# Substitutions in an antibody Fv against an archaeal Lrp/AsnC family transcriptional regulator

Target: MMTMGSDMEQALTALYGEDQVAAVITLKVDTKEADRIATEIAKFDVVYDVYLVTGDTDIVAKARFKNYKGLKDFVLSSLAPISGIKDTKTLMVVTTYKEGGQSRAQS

Starting Fv, with each chain numbered sequentially: VH: EVQLVESGGGLVQPGGSLRLSCSASGFIFSHYQMHWVRQVPGKGLVWISFTDDIVLPLAYADSVRGRFIISRDNAKNTLYLEMNNLRGEDTAVYYCARKEDGLDDWGQGTLVTVSS VL: DIQLTQSPDSLAVSLGERATINCKSSQSLLGSKSGRNFLNWYQQRPGQPPRLLIHWASTRASGVPDRFSGSGFGTDFTLTITSLQAEDVAIYYCQQSRALPLTFGQGTKLEIK

A model of the two together, with the target as the first chain:
């Protein structure tokens, strides 16, 4: 897919300046801790989806934040302290095309 | 108190290389996006590059490649700029800066002079 | 790239008076989600690094006196300095953070008349 061009959220609005950021967070965890960790993550109000998955990661969570500071604080202050997490990768959402089975209008 | 101190500037011949350092203190270094900006003496400000460790960048956000390479060592609270194949037009004061809502905190700068 | 053009290039203003510096952007700096204009102002006194004065067009950075104010929308922005003081002699730069690369205006030199 061609990028949204130079628009790439205008370089994620000059490196994370816009409001209403969404992220997909992938976590590698100790296998025996996976259910506990997923349950803990599901309790955060910013998190709206959590899945145990197969493949190169163990847990995939989807979360929304007021802004990048909120995302950063969540990753560093809420997720990092959870015991049993081996690795966390945070992917900022550039554009949402469909969510919860609902298409999103282009703007 | 946020403090940023650049070092490693100096006189270098065209085609040479130089590595700048920016020592940071007064904040949790790994939590912040860091930038390099340069200024030719008597002239305006030119942004060079950035680095961030929290969010994986998109397709065009790989480090600017070519002659300059930005990097950081979070264990040492230090930002680096590796400058290769230097040219006369690279003569400038080089600043590191910490980004919050703007480029909120700046170091004093380090002068790089590229001359025969 | 987004180009920023300041006017005037230089100005001289009497102590205690008002200075006005304009910045025009080649593209809108408005963020549609936040409603913010991603335009910053910096002061650079002789021999010193730049100092952030204003971010998001009109929000003063910590420690910046009330006599500095910013305004504007979209492509047109203004820095206003009231009650001008001797320490305000500097070059002032606007800078956009709407898109990469980050870019600066050419600067406006402020002198005491």
């Amino acid at each position: 897919m061609m990028t949204m061009g130079s628009d790439m959220e205008q370089a994620l609005t000059a490196l994370y300046g816009e409001d209403q950021v969404a992220a997909v967070i992938t976590l590698k965890v100790d296998t025996k801790e996976a259910d506990r960790i997923a349950t803990e993550i599901a309790k955060f109000d910013v998190v709206y989806d959590v899945y145990l998955v197969t493949g190169d990661t163990d847990i995939v969570a989807k979360a929304r934040f007021k802004n990048y500071k909120g995302l950063k604080d969540f990753v560093l202050s809420s997720l990092a302290p959870i015991s049993g997490i081996k690795d966390t990768k945070t992917l900022m959402v550039v554009t949402t095309y469909k969510e919860g089975g609902q298409s999103r209008a282009q703007s | 108190e946020v403090q940023l101190v650049e070092s490693g500037g100096g006189l270098v011949q065209p085609g040479g290389s130089l590595r700048l350092s920016c020592s940071a203190s007064g904040f949790i270094f790994s939590h912040y996006q860091m930038h390099w900006v340069r200024q030719v003496p008597g002239k305006g400000l030119v942004w060079i590059s950035f680095t961030d460790d929290i969010v994986l960048p998109l397709a065009y956000a790989d480090s600017v490649r070519g002659r300059f390479i930005i990097s950081r060592d979070n264990a040492k609270n230090t930002l680096y700029l590796e400058m290769n194949n230097l040219r006369g037009e690279d003569t400038a004061v080089y600043y590191c800066a910490r980004k919050e809502d703007g480029l909120d905190d700046w170091g004093q700068g380090t002068l790089v002079t590229v001359s025969s | 790239d987004i180009q920023l053009t300041q006017s005037p290039d230089s100005l001289a203003v009497s102590l205690g008076e008002r200075a006005t510096i304009n910045c025009k952007s080649s593209q809108s700096l408005l963020g549609s989600k936040s409603g913010r204009n991603f335009l910053n102002w910096y002061q650079q006194r002789p021999g010193q690094p730049p100092r952030l004065l204003i971010h998001w067009a009109s929000t003063r950075a910590s420690g910046v006196p009330d006599r500095f104010s910013g305004s504007g929308f979209g492509t047109d922005f203004t820095l206003t300095i009231t009650s001008l003081q001797a320490e305000d002699v500097a070059i002032y730069y606007c800078q956009q953070s709407r898109a990469l690369p980050l870019t600066f205006g050419q600067g406006t030199k402020l002198e005491i008349k």

All structures and binding effects here come from computational prediction, not from laboratory tests.

## Heavy-chain V55I

Given V55I, the mutant is expected to bind about as well as the starting Fv. V55, in CDR-H2, packs against target Y16 and M92. Isoleucine keeps those contacts and also reaches Y68, L71 and T90. This largely hydrophobic site seems to accept an extra methylene without rewarding it, so the starting Fv remains the working design.

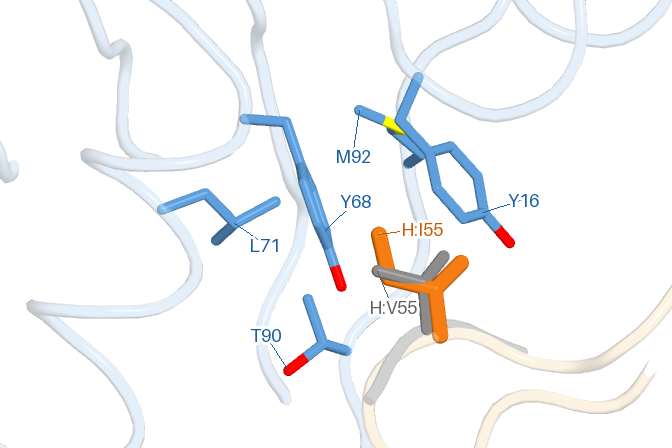
Heavy-chain V55I beside target Y16, Y68, L71, T90 and M92, with the old side chain in gray, the new in orange and target residues in blue. These views use one predicted model apiece and draw its polar contacts as dashes; some don't hold up in repeat predictions, and the text doesn't count them.

## Heavy-chain P57M

For P57M, the predicted outcome is a gain of affinity. The CDR-H2 proline makes no steady target contact, whereas methionine packs against target L12 and Y16. Its long, flexible side chain plausibly covers hydrophobic surface that proline cannot reach. Heavy-chain Q33 stops packing on target L15, and light-chain R98 on Q10, but the trade is favorable and M57 joins the working design.

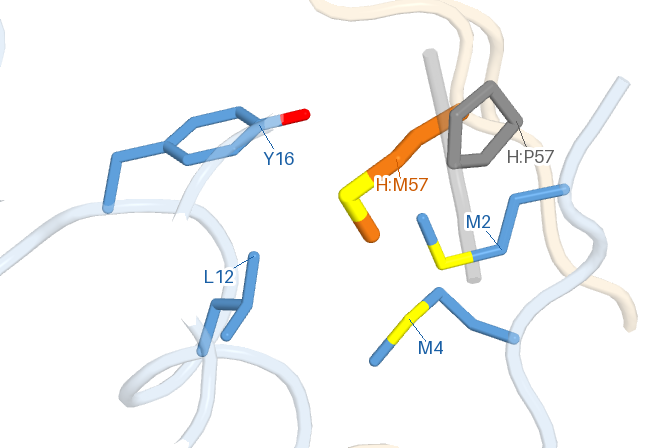
Heavy-chain P57M with target M2, M4, L12 and Y16.

## Heavy-chain Q33P/light-chain F38L

The Q33P/F38L mutant is modelled as a tighter binder than the working design. In CDR-H1, Q33 hydrogen-bonds to the target's L15 backbone and packs on Y16; proline exchanges these contacts for packing on Y68. In CDR-L1, F38 lies against target T13, G17 and E18, while leucine keeps only G17.

Nearby, heavy-chain F50 gains target Y16, V55 gains Y68, and I54 moves from L76 to K72. The smaller side chains may let CDR-H2 settle better around the tyrosines, though neither can be credited separately. Both are carried forward.

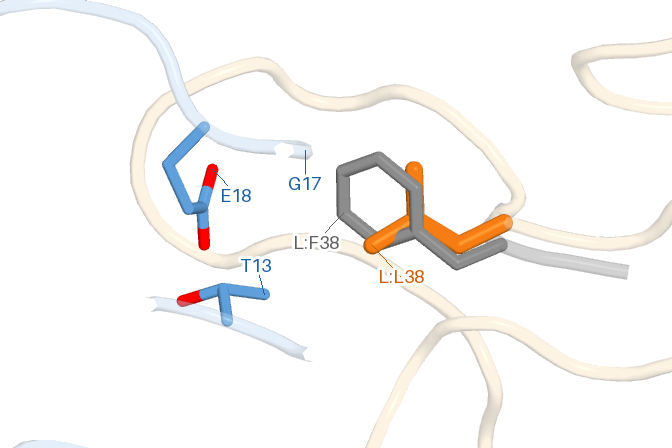
Light-chain F38L with target T13, G17 and E18.

## Heavy-chain P33M

Once P33M is made, the Fv is predicted to grip the target far more loosely than the working design does. Methionine keeps proline's contact with target Y68 and adds Y16, and light-chain A99 gains Q10. However, heavy-chain V55 loses Y68 and L71, and M57 loses L15. A long side chain here probably crowds the CDR-H2 packing, so P33 stays.

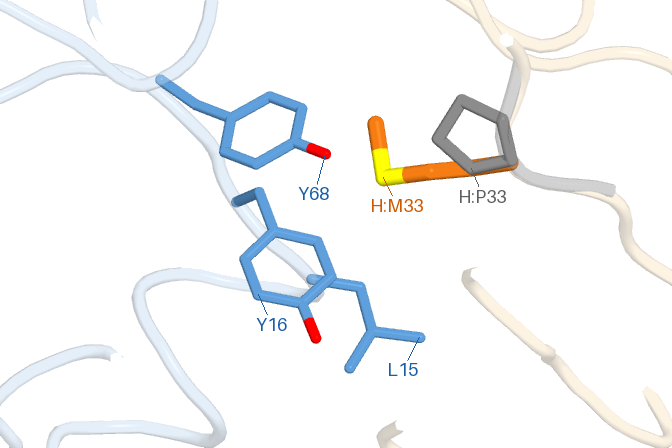
Heavy-chain P33M with target L15, Y16 and Y68.

## Heavy-chain D101Y/light-chain L38F

In silico, D101Y/L38F should leave affinity about where it is. Neither aspartate nor tyrosine at this CDR-H3 position makes steady target contact. Restoring light-chain F38 recovers target T13 and E18 alongside G17, while light-chain S32 loses a hydrogen bond to E18. The tie hints that the earlier gain owed more to P33 than to L38, although D101Y clouds the comparison. Neither substitution is kept.

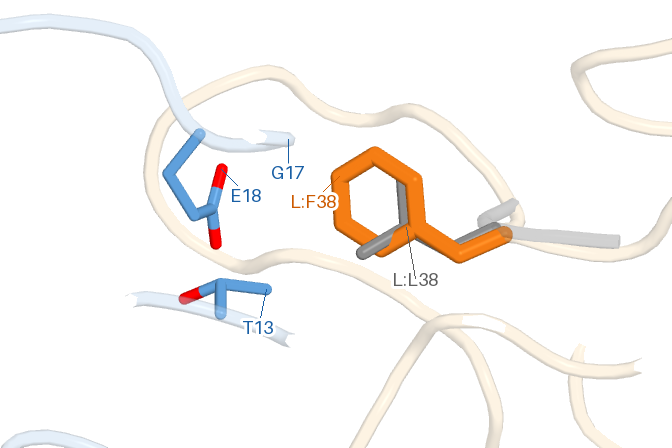
Light-chain L38F with target T13, G17 and E18.

## Light-chain G31V/L38I

With G31V/L38I, the mutant is expected to roughly equal the working design. G31, in CDR-L1, only grazes target E18, whereas valine packs on T13. Isoleucine at 38 gives up leucine's contact with G17, and light-chain S32 and K33 lose their hydrogen bonds to E18. Either the new packing offsets these losses or those bonds contribute little. The working design is unchanged.

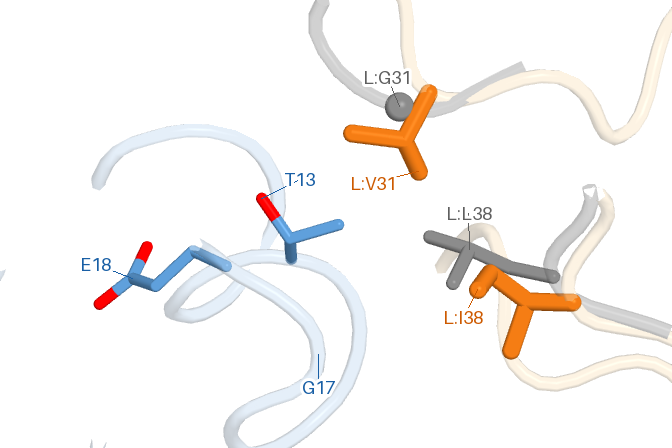
Light-chain G31V/L38I with target T13, G17 and E18.

## Heavy-chain M57A/light-chain S34R

The prediction for M57A/S34R is a loss of affinity. In the working design, M57 packs on target M8, L15 and Y16. Alanine touches only M4, and neighboring heavy-chain L56 and L58 pick up the target's N-terminal residues. In CDR-L1, arginine keeps serine's packing on target D19 and adds a salt bridge to it, but drops the hydrogen bonds to E18.

Losing methionine's hydrophobic reach would fit the P57M result, though arginine may share the responsibility. Both substitutions are discarded.

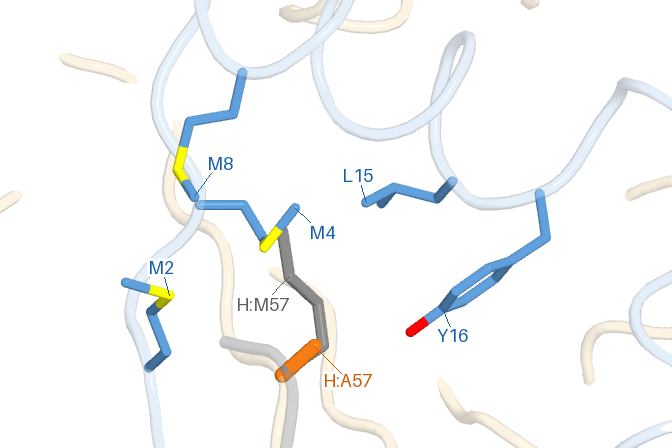
Heavy-chain M57A with target M2, M4, M8, L15 and Y16.

## Heavy-chain V55T/light-chain S34L

V55T/S34L yields what is computed to be a much looser binder than the working design. V55 packs among target Y16, Y68, L71 and M92. Threonine, similar in shape but polar, hydrogen-bonds to Y16 and loses L71. Leucine at light-chain 34 merely brushes E18, giving up serine's hydrogen bonds there and its packing on D19. Light-chain S32 also loses a bond to E18.

A hydroxyl in a hydrophobic site and a loosened CDR-L1 could both be costly, even though heavy-chain I54 regains target L76. The pair is dropped.

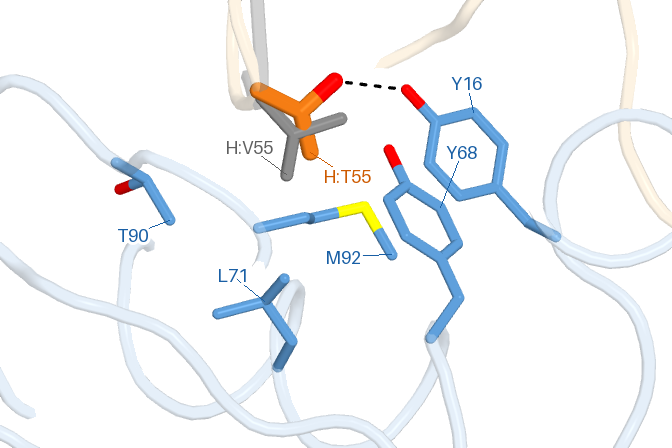
Heavy-chain V55T with target Y16, Y68, L71, T90 and M92.

## Heavy-chain F50L/light-chain S32R

After F50L/S32R, the Fv is predicted to hold the target far more weakly than the working design does. F50, in CDR-H2, packs on target L15 and Y16, and leucine reaches neither. Light-chain S32 hydrogen-bonds to E18, while arginine only skims Q10, T13, D19 and S107.

The binding pose shifts. Heavy-chain V55 loses target Y16, light-chain K33 and S34 lose backbone bonds to E18, and K33 turns toward D19. A positive charge evidently does not guarantee a salt bridge with this acidic loop. With both chains disturbed, the cause cannot be assigned, and neither substitution is kept.

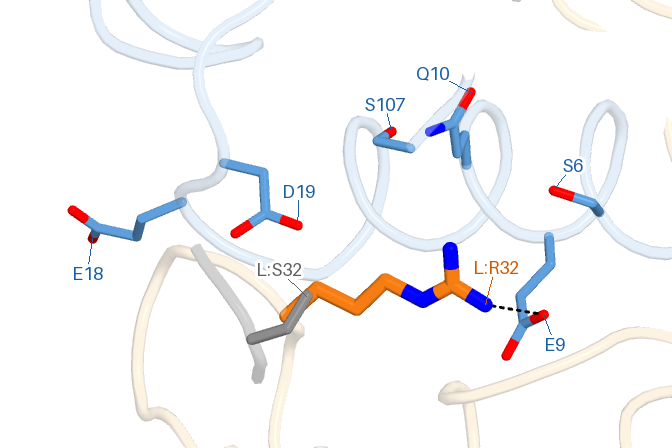
Light-chain S32R with target S6, E9, Q10, E18, D19 and S107.

## Heavy-chain I54V/V55T

In silico, I54V/V55T should lower affinity. I54, in CDR-H2, packs on K72 in the target helix, and valine there also contacts V75 and L76. T55 again hydrogen-bonds to target Y16, this time losing both Y68 and L71. Since both T55 mutants fare worse while isoleucine is tolerated, position 55 probably needs to be nonpolar, although threonine is never tested alone. I54 and V55 stay.

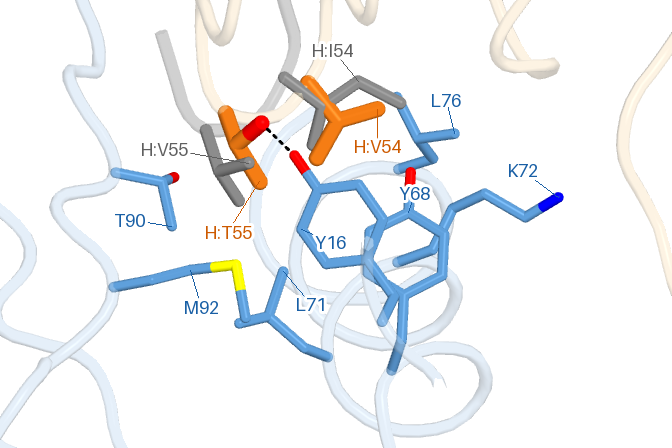
Heavy-chain I54V/V55T with target Y16, Y68, L71, K72, L76, T90 and M92.

## Heavy-chain L56N

Given L56N, the mutant is expected to match the working design. L56, in CDR-H2, now only brushes the target strand at K89, T90 and L91, and asparagine just grazes T90. Such a peripheral side chain can apparently turn polar at little cost. With nothing gained, L56 is retained.

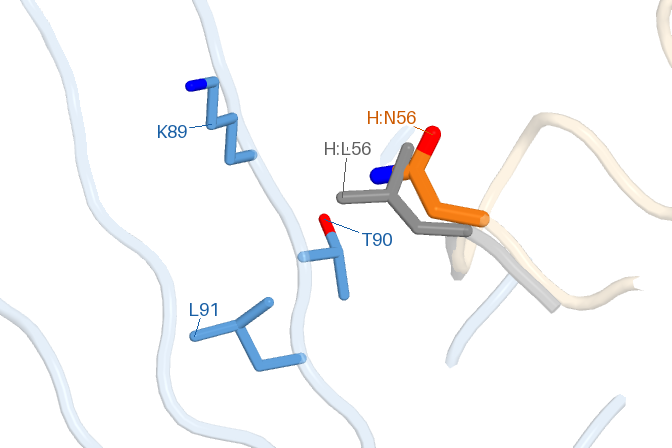
Heavy-chain L56N with target K89, T90 and L91.

## Heavy-chain D101Y/light-chain S32N

For D101Y/S32N, the predicted outcome is essentially unchanged affinity. Heavy-chain Y101 again makes no steady target contact. Asparagine at light-chain 32 keeps the backbone hydrogen bond to target E18 but loses serine's side-chain bond, while light-chain R36 forms a salt bridge with D19. The serine hydroxyl therefore looks dispensable in this combination. The working design stays as it is.

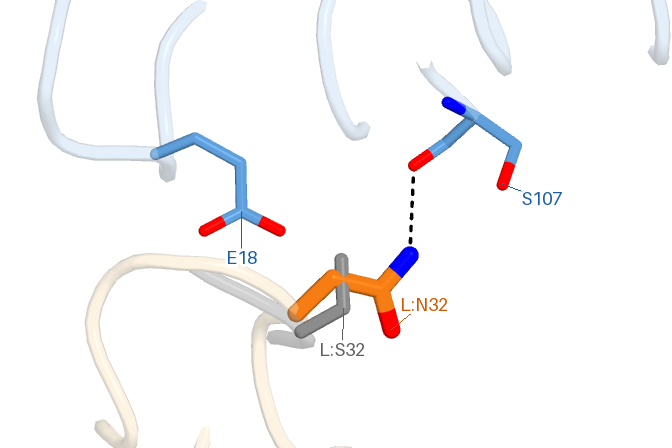
Light-chain S32N with target E18 and S107.

## Heavy-chain Y32Q/F50M

Y32Q/F50M is modelled as a looser binder than the working design. At CDR-H1 position 32, tyrosine and glutamine alike make only glancing contact with target K72. Methionine at 50 keeps L15 but loses Y16, and a salt bridge between light-chain R36 and target D19 does not make up the deficit.

Both replacements of F50 lose Y16 and occur in weaker mutants, suggesting that the aromatic ring matters. Y32Q could also contribute, and neither substitution is carried forward.

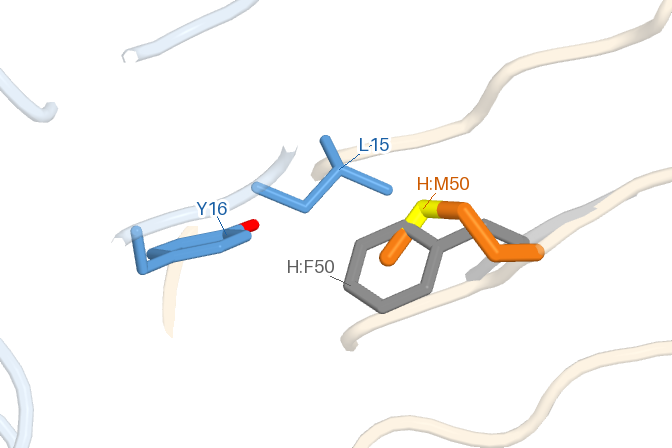
Heavy-chain F50M with target L15 and Y16.

## Heavy-chain L56Y/light-chain L102F

Once L56Y/L102F is introduced, the predicted grip is much looser than the working design's. Tyrosine skims target K89, T90 and L91 just as leucine does. In CDR-L3, L102 lightly touches A14, and phenylalanine makes no steady contact.

These local contacts do not explain the large drop, but the pose shifts. Heavy-chain P33 loses target Y68, F50 loses L15 and V55 loses Y16, while M57 gains L12 and M92 and I54 gains L76. One or both rings may be too bulky for the original fit. Both leucines stay.

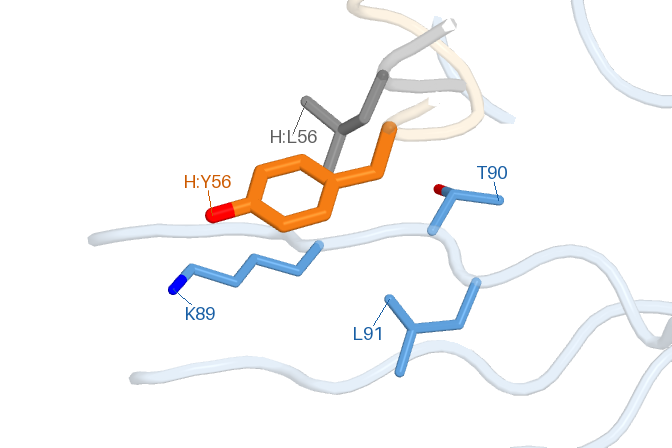
Heavy-chain L56Y with target K89, T90 and L91.

## Light-chain S97V

In silico, S97V should not appreciably alter affinity. Serine and valine at this CDR-L3 position both sit at the margin of target T13 and A14. Light-chain L102 packs more closely on A14, apparently too small a change to matter, and S97 is kept.

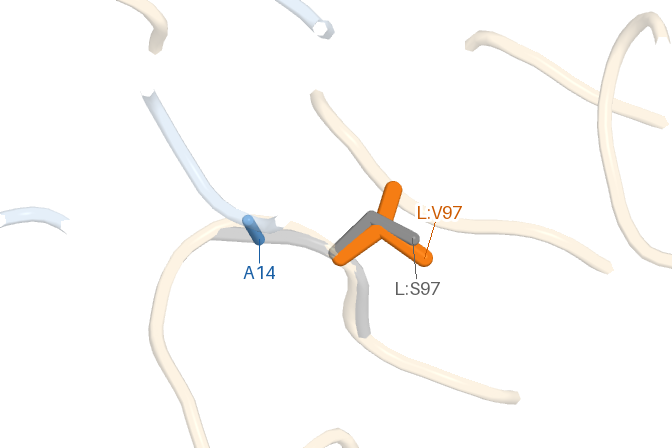
Light-chain S97V with target A14.

## Heavy-chain F29V/light-chain S34P

Given F29V/S34P, the mutant is expected to bind more tightly than the working design. Heavy-chain position 29, in CDR-H1, has no steady target contact with either side chain. Proline at light-chain 34 gives up serine's hydrogen bonds to target E18 but keeps the packing on D19. Light-chain K33 gains a backbone-to-backbone hydrogen bond with D19, and R36 a salt bridge to it. Heavy-chain I54 gains L76, while M57 loses L15.

Proline may hold CDR-L1 in a shape that suits D19, which would distinguish it from arginine and leucine, though an indirect effect of F29V is possible. Both substitutions are kept.

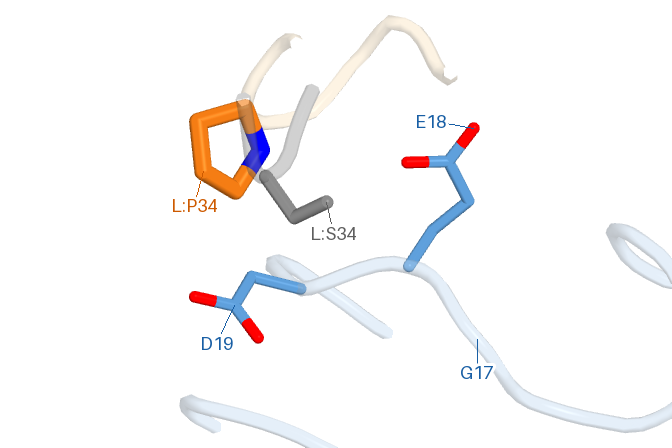
Light-chain S34P with target G17, E18 and D19.

## The resulting design and what the target wants

The best design overall carries heavy-chain F29V/Q33P/P57M and light-chain S34P/F38L. It is predicted to bind far better than the starting Fv, with a confidently modelled interface.

Final Fv: VH: EVQLVESGGGLVQPGGSLRLSCSASGFIVSHYPMHWVRQVPGKGLVWISFTDDIVLMLAYADSVRGRFIISRDNAKNTLYLEMNNLRGEDTAVYYCARKEDGLDDWGQGTLVTVSS VL: DIQLTQSPDSLAVSLGERATINCKSSQSLLGSKPGRNLLNWYQQRPGQPPRLLIHWASTRASGVPDRFSGSGFGTDFTLTITSLQAEDVAIYYCQQSRALPLTFGQGTKLEIK

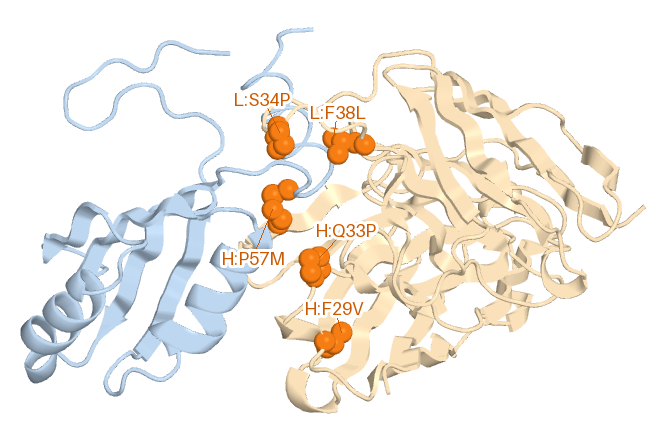
The final complex, with the target in pale blue, the Fv in pale orange and side chains that differ from the start as orange spheres.

The predictions favor close hydrophobic packing around target L15, Y16, Y68, L71 and M92. On the heavy chain, that means aromatic F50, nonpolar valine or isoleucine at 55, a long side chain such as methionine at 57, and compact proline at 33. D52 hydrogen-bonds to both target tyrosines, and H31 and I54 rest on the helix around K72 and L76. Light-chain L100 covers A11 and L15. Of these supporting residues, only I54 is ever varied.

At the acidic E18 and D19, the models favor a CDR-L1 that offers backbone hydrogen bonds from light-chain S32 and K33, packing from P34 and a salt bridge from R36. Light-chain 38 and 97 and heavy-chain 101 appear tolerant.

The clearest thing to avoid is methionine in place of heavy-chain P33. On the weaker evidence of paired substitutions, the predictions also disfavor threonine at heavy-chain 55, removing the ring at 50, truncating 57, arginine at light-chain 32 or 34, leucine at light-chain 34, and aromatics at both heavy-chain 56 and light-chain 102. An added contact is of little use if it displaces the packing around the target's tyrosines.